Side-chain changes in a minibinder against the sensory transduction protein RegX3

Target, from RegX3 of a Lachnospiraceae bacterium: MELISRVKALLRRTKDMVETPVLTSGSIEVDTEKRIVTVNGAVCELTFKEFELLKMLLINQGIVLSRNKIMDQVWGFDYEGESRTVDMHIKTLRQKLGEGGGAIKTVRNVGYVMGR

Starting 76-residue minibinder: SMIVMMVDEVTDKIYDEIAYNDGLPYKETIKKIKKIIAYMEAGLKYLSGEDAKYVRKKLKDERRYLAMFQEELANQ

Computed backbone of the complex, before any changes:
Amino acid sequence: MELISRVKALLRRTKDMVETPVLTSGSIEVDTEKRIVTVNGAVCELTFKEFELLKMLLINQGIVLSRNKIMDQVWGFDYEGESRTVDMHIKTLRQKLGEGGGAIKTVRNVGYVMGR
Amino acid sequence: SMIVMMVDEVTDKIYDEIAYNDGLPYKETIKKIKKIIAYMEAGLKYLSGEDAKYVRKKLKDERRYLAMFQEELANQ
């Protein structure tokens, strides 16, 4: 029996429990297939990197992600810019999320975590 | 080099004011990035070789951040 076929069967039976195309945290909702972000139902316009950053935080909700890990996942391992790029995008992302931005918590000298 | 260490120390302190102040308005963020750029440019006047290359690489990033926040402010 092919491993891929077995995995697909499990996903079909639990699709509303695991890896849904919609990610949420409080008032933030992200449709990963349509690349649409809403906060309290209002559409929120993000740049490509801001969207990918938000997606990573939501997928890893409750887990503190280091600046280097975020940079590697969002910008890639071969990106030669500084990890400060992460901080700058978090700042603009929080601003664009408005009240929803409070869900992103700063862990000083480490990185960021999506709460609630 | 001593000049590189001084530039890094000063600009890192200013950077921390940006990174750890979530409520800092974009206008204030732009002012602080411009201050970082000014320190790096001043230091470059006394640097050559690998030290200058190091600071120029960092300066390129800071100029990119400045442009990013200037664009965001203009779109408000």

The site centred on the target helix running from R84 to K96. Binder residues Y15 and I18 in helix 1 and Y65, M68 and F69 in helix 3 surrounded target M88, while binder Y20 reached toward target T106, R108 and N109. Salt bridges joined the binder to target R84, R94 and K96. All structures and outcomes were computed rather than measured, so every statement about binding is a prediction. Each mutant was made from and compared with the current lead, initially the starting design, and its changes were carried forward only if it replaced that lead.

M68N, in helix 3, was predicted to weaken binding greatly. The methionine had rested against target M88 and H89, and the mutant could not be placed reliably on the target. A shorter, polar side chain probably covered this patch poorly.

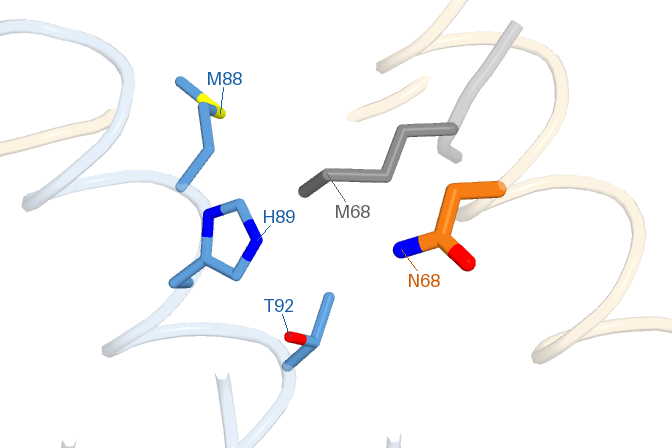
M68N beside target M88, H89 and T92, with the old side chain in gray, the new one in orange and target residues in blue. Here and below, any dashes link polar atoms that lie close in one sampled model; the text goes by what most predictions agree on, which may be fewer bonds.

Y65D with F69Q, both in helix 3, was predicted to destabilize the complex severely. The two rings had together covered target R84, T85, M88, K91 and T92, and no dependable model of the complex emerged without them. Stripping nonpolar cover from M88 was a likely cause, although the changes could not be separated.

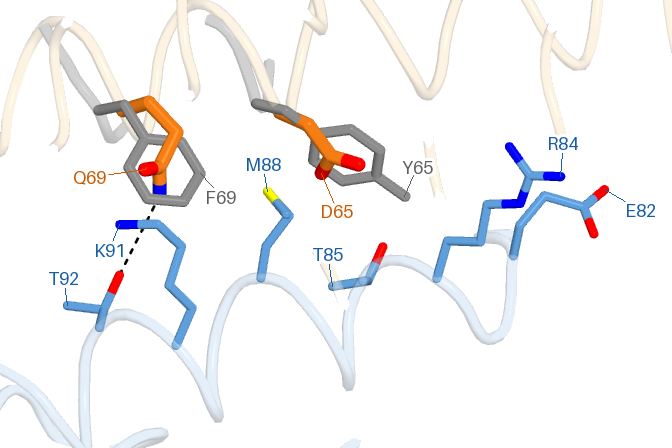
Y65D and F69Q with target E82, R84, T85, M88, K91 and T92.

Y20F in helix 1 with R64F in helix 3 underperformed in silico. F20 still lay against target T106 and R108 but, lacking the hydroxyl, lost the hydrogen bonds to target R67 and the N109 backbone. Binder position 64 only grazed the target before and after, which made those bonds the more plausible explanation.

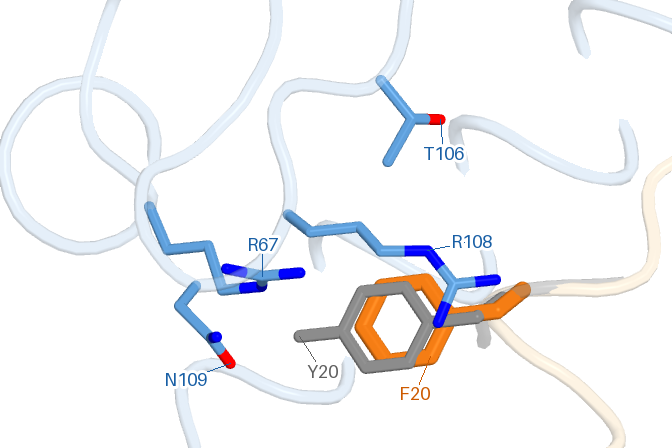
Y20F with target R67, T106, R108 and N109.

With Y20P and K58N, the modelled interface deteriorated sharply, leaving the binder's placement uncertain. Proline removed the tyrosine's ring and hydroxyl and may have distorted helix 1. The effect of replacing K58 in helix 3, which had touched target E82 and sat near the like-charged target R84, was unresolved.

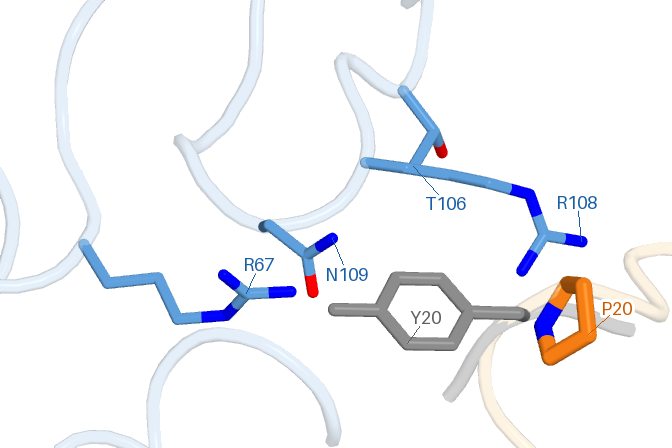
Y20P laid onto the earlier design's pose, with target R67, T106, R108 and N109.

Y65T was predicted to strengthen binding, and this mutant became the current lead. Tyrosine had contacted target R84, T85 and M88, whereas threonine touched only M88. Binder Y15 lost its hydrogen bonds to target R84 and D87, but binder D16 gained a salt bridge to R84, and binder I18 and Y26 met target K91. The smaller residue may have let the binder settle differently.

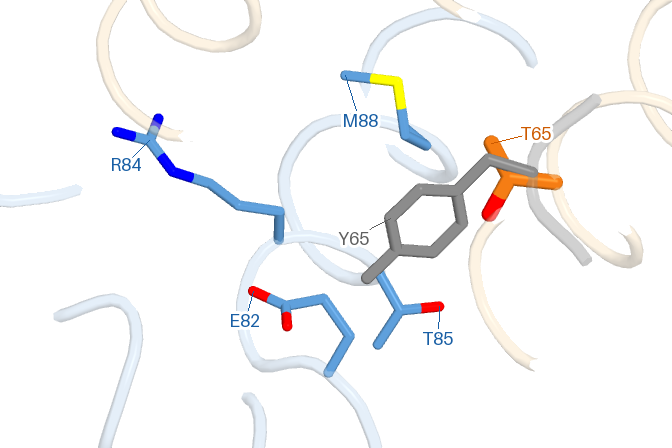
Y65T with target E82, R84, T85 and M88.

Y20E greatly underperformed in silico and gave no trustworthy bound structure. Glutamate could in principle pair with target R67 or R108, but its charge apparently did not replace a ring that lay on target T106 and R108 and positioned a hydrogen-bonding hydroxyl.

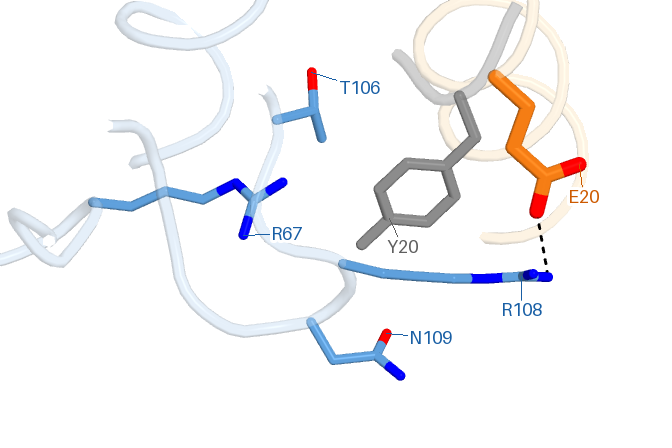
Y20E with target R67, T106, R108 and N109.

I18V, in helix 1, was predicted to weaken binding markedly. Valine retained the contacts with target M88 and K91, so the local picture did not explain the result. Elsewhere, salt bridges from binder D16 to target R84 and from binder K58 to target E82 disappeared, and K58 approached the positive R84, suggesting an unfavorable shift in fit.

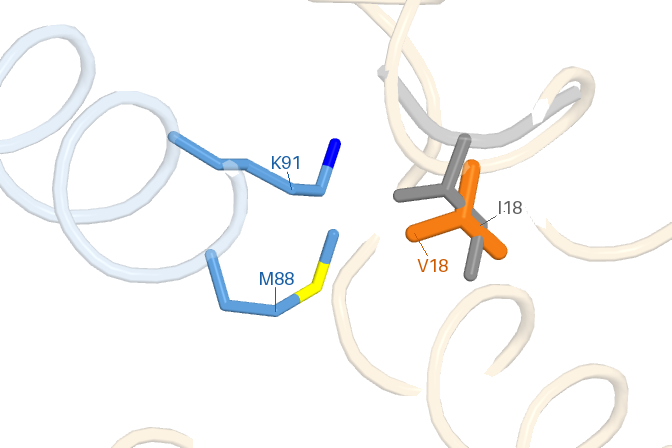
I18V with target M88 and K91.

T65Y with E72Y, both in helix 3, was predicted to destabilize the complex strongly, and the bound arrangement was uncertain. The first change restored the bulkier residue beside target M88, and the second removed the carboxylate that had paired with target K96. Either could have contributed.

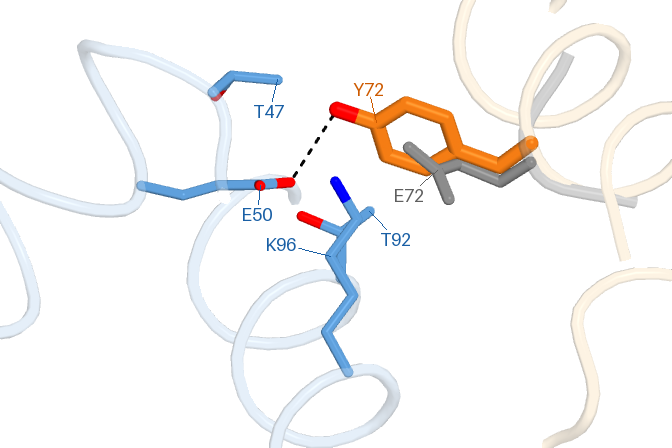
E72Y with target T47, E50, T92 and K96.

With I18V and T65H, the modelled interface improved, and both changes entered the current lead. Histidine kept threonine's contact with target M88 and added packing and a hydrogen bond at target T85, while V18 held M88 but lost target K91. Because I18V alone had fared badly in the same background, histidine accounted for the recovery, perhaps by combining a compact ring with a polar edge. Whether valine helped alongside it was unknown.

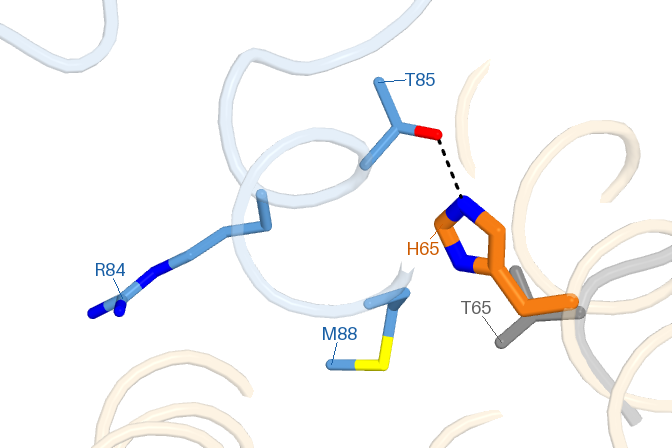
T65H with target R84, T85 and M88.

D12N in helix 1 with E62F in helix 3 outperformed the current lead in silico and replaced it. N12 gave up a salt bridge and only brushed target R84. F62 made glancing contact with target E82 and M88, where the glutamate had by then had no steady partner. Binder V18 regained target K91, binder Y26 reached target T92, and the binder A19 backbone hydrogen-bonded to target T106, though some other contacts lapsed. The benefit appeared indirect and could not be assigned to either change.

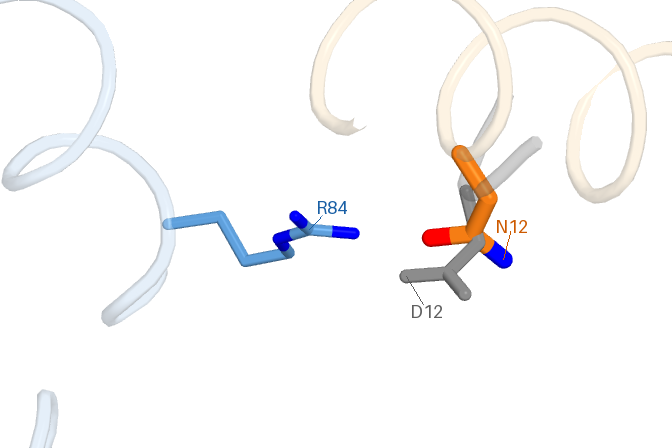
D12N with target R84.

M5R in helix 1 with M68H in helix 3 left predicted binding essentially unchanged, and neither was kept. Binder position 5 had no steady target contact in either form. H68 preserved methionine's packing against target M88, H89 and T92 and added hydrogen bonds to T92 and the M88 backbone. Those bonds may only have repaid the cost of burying a polar ring.

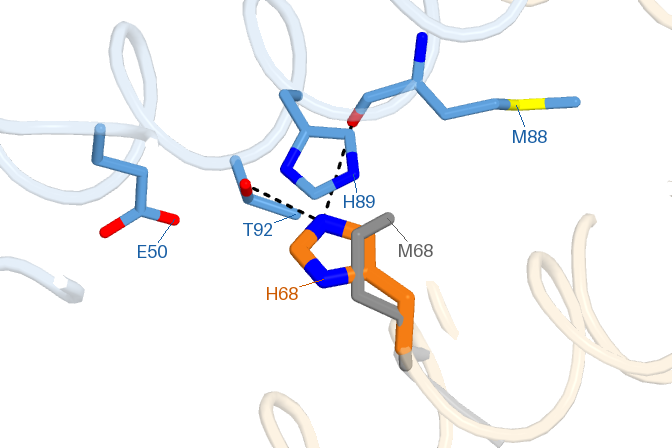
M68H with target E50, M88, H89 and T92.

E72Q was predicted to weaken binding substantially. Glutamine still touched target T92 and hydrogen-bonded to target E50 and K96, but the salt bridge to K96 was gone. That charge pair seemed to be worth more than relief from the nearby negative E50, although hydrogen bonds from binder Y15 and D22 were also lost.

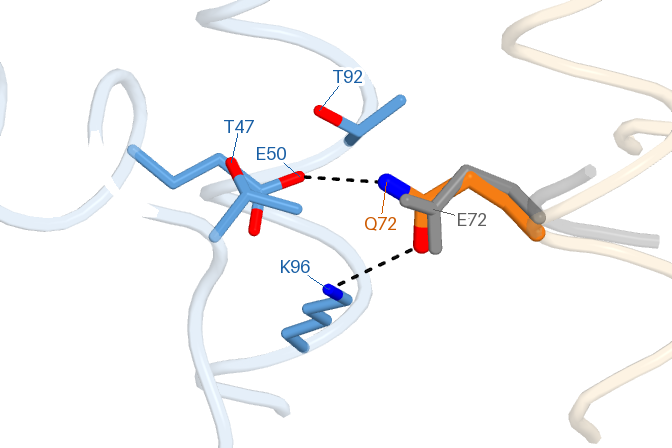
E72Q with target T47, E50, T92 and K96.

A19F in helix 1 with D22K in the following loop made the modelled interface deteriorate severely, and no reliable pose was found. A19 had sat against target D87, and the D22 backbone had hydrogen-bonded to target K91. Phenylalanine may have been too large, and lysine may have been repelled by target K91 and R94.

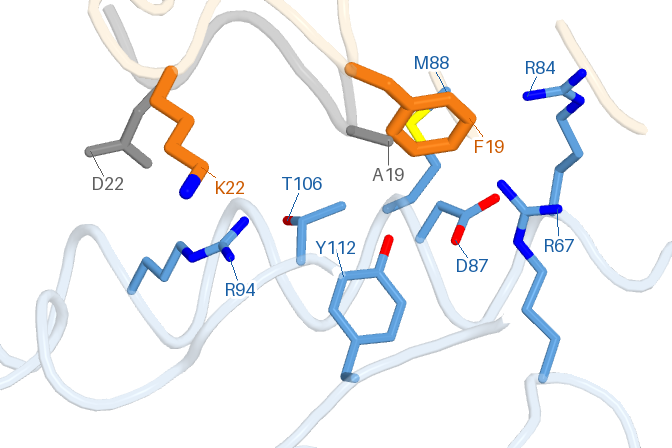
A19F and D22K with target R67, R84, D87, M88, R94, T106 and Y112.

D22V with E72M underperformed in silico by a wide margin. V22 touched target R94 but lost the backbone hydrogen bond to target K91. M72 lay along target T92, Q95 and K96 without the salt bridge. Consistent with E72Q, neutral contacts appeared to be a poor exchange for charge near these basic residues.

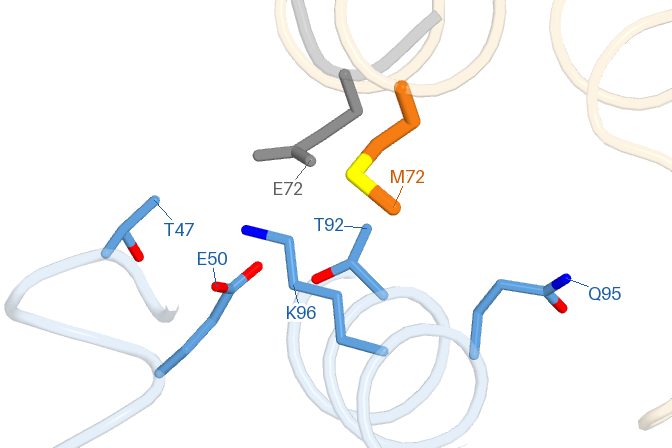
E72M with target T47, E50, T92, Q95 and K96.

F62E with H65D was predicted to destabilize the complex greatly, and the binder found no well-defined position. Aspartate replaced the ring that had covered target T85 and M88, and both changes put negative charge near target E82. Lost packing and repulsion were both plausible causes.

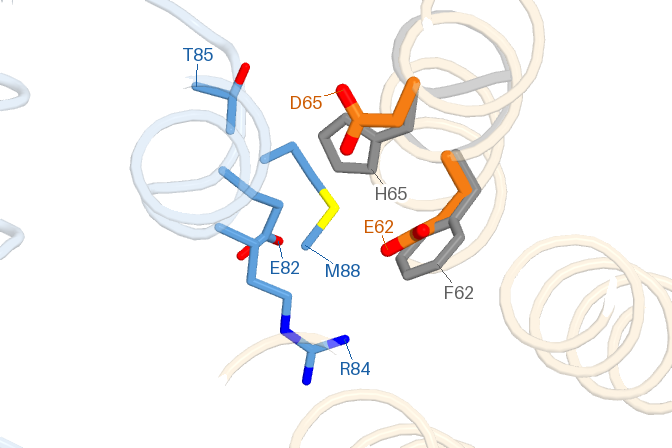
H65D and F62E with target E82, R84, T85 and M88.

M68A was predicted to weaken binding. Methionine had spanned target M88, H89 and T92, whereas alanine made no lasting contact. Taken with the asparagine and histidine mutants, this suggested that the position needed enough bulk and reach to cover the patch.

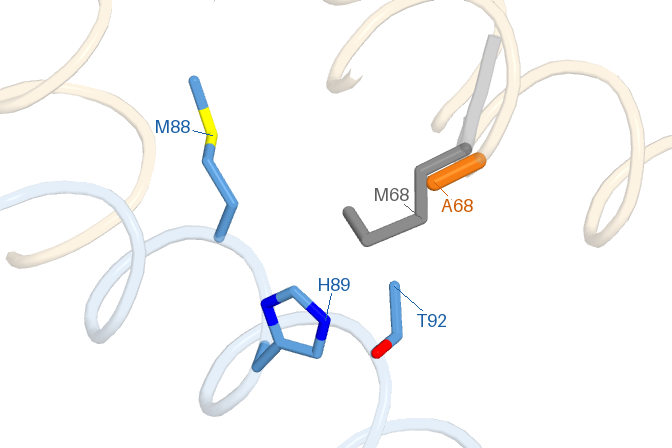
M68A with target M88, H89 and T92.

With N12G in helix 1 and D61P in helix 3, the modelled interface deteriorated greatly, and new contacts could not be assigned. N12 had been marginal at target R84, while D61 had hydrogen-bonded to the backbone of target E82. Glycine and proline both tend to disrupt helices, so the binder's own structure may have suffered.

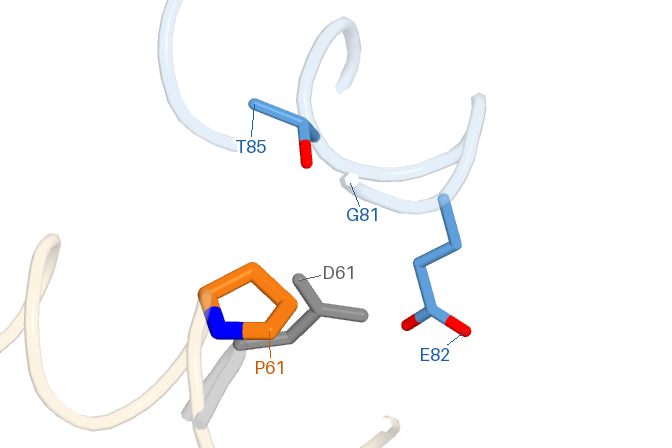
D61P laid onto the earlier design's pose, with target G81, E82 and T85.

D16Q with Y20W, both in helix 1, was predicted to weaken binding sharply. Q16 lost the salt bridge to target R84 and scarcely reached it. W20 stayed against target T106 and R108 but, like phenylalanine earlier, made no hydrogen bond to the target N109 backbone. Either missing polar interaction could have mattered.

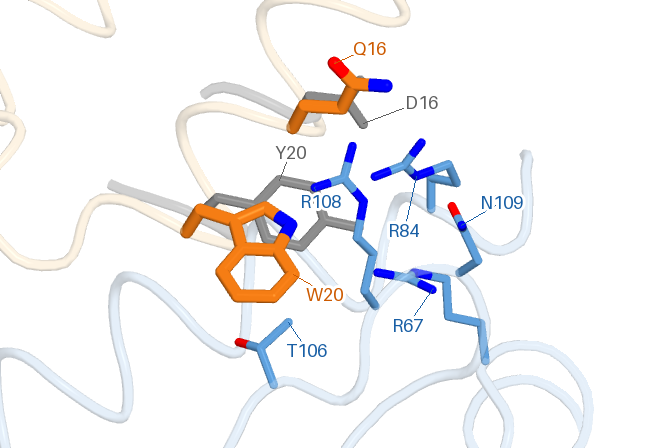
Y20W and D16Q with target R67, R84, T106, R108 and N109.

D22Q in the loop with Y26K in helix 2 underperformed heavily in silico and yielded no credible bound model. The tyrosine had covered target K91, T92 and Q95. Besides removing that ring, the changes made the binder more positive opposite target K91 and R94, which was probably unfavorable.

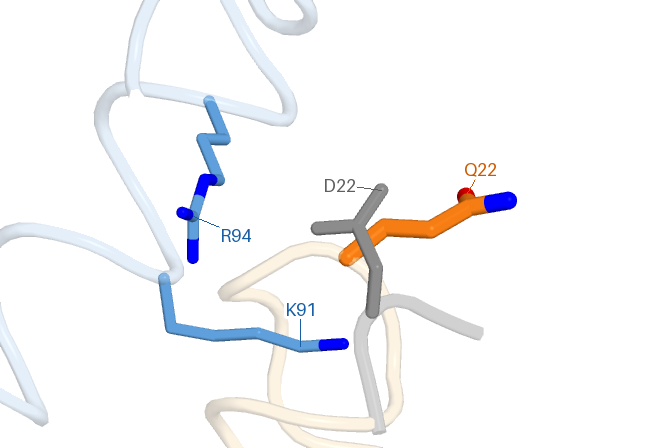
D22Q laid onto the earlier design's pose, with target K91 and R94.

The best design overall carried D12N, I18V, E62F and Y65H relative to the start and was predicted to bind far more strongly, with a confidently modelled interface.

Final minibinder: SMIVMMVDEVTNKIYDEVAYNDGLPYKETIKKIKKIIAYMEAGLKYLSGEDAKYVRKKLKDFRRHLAMFQEELANQ

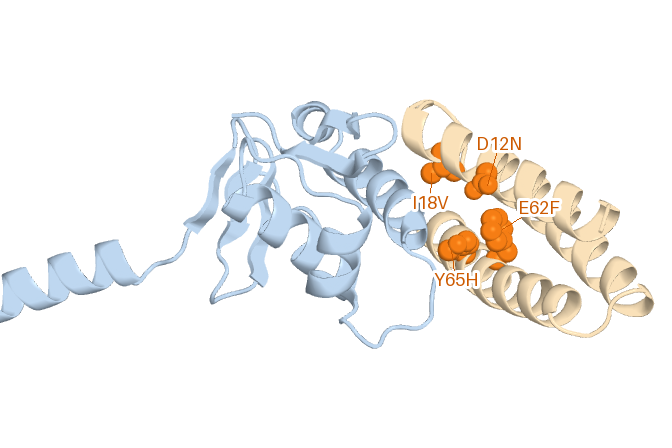
The whole final complex, with the target in pale blue, the binder in pale orange and side chains that differ from the start as orange spheres.

The predictions favored a binder that enclosed target M88 with nonpolar and aromatic side chains, here Y15, V18, H65, M68 and F69. Histidine suited binder position 65, at least alongside V18, and position 68 needed the reach of methionine or, apparently, histidine. At binder position 20 they favored tyrosine, which both lay on target T106 and R108 and hydrogen-bonded to the target N109 backbone. Around this core, they favored an acid at binder position 72 facing target K96. On the weaker evidence of paired changes, they also favored acids at binder positions 16 and 22, near target R84 and K91 respectively, a small residue at 19 and an aromatic one at 26. They disfavored neutralizing those acids, placing aspartate or small polar amides against target M88, bringing lysine near target K91 and R94, and putting proline or glycine into the contacting helices.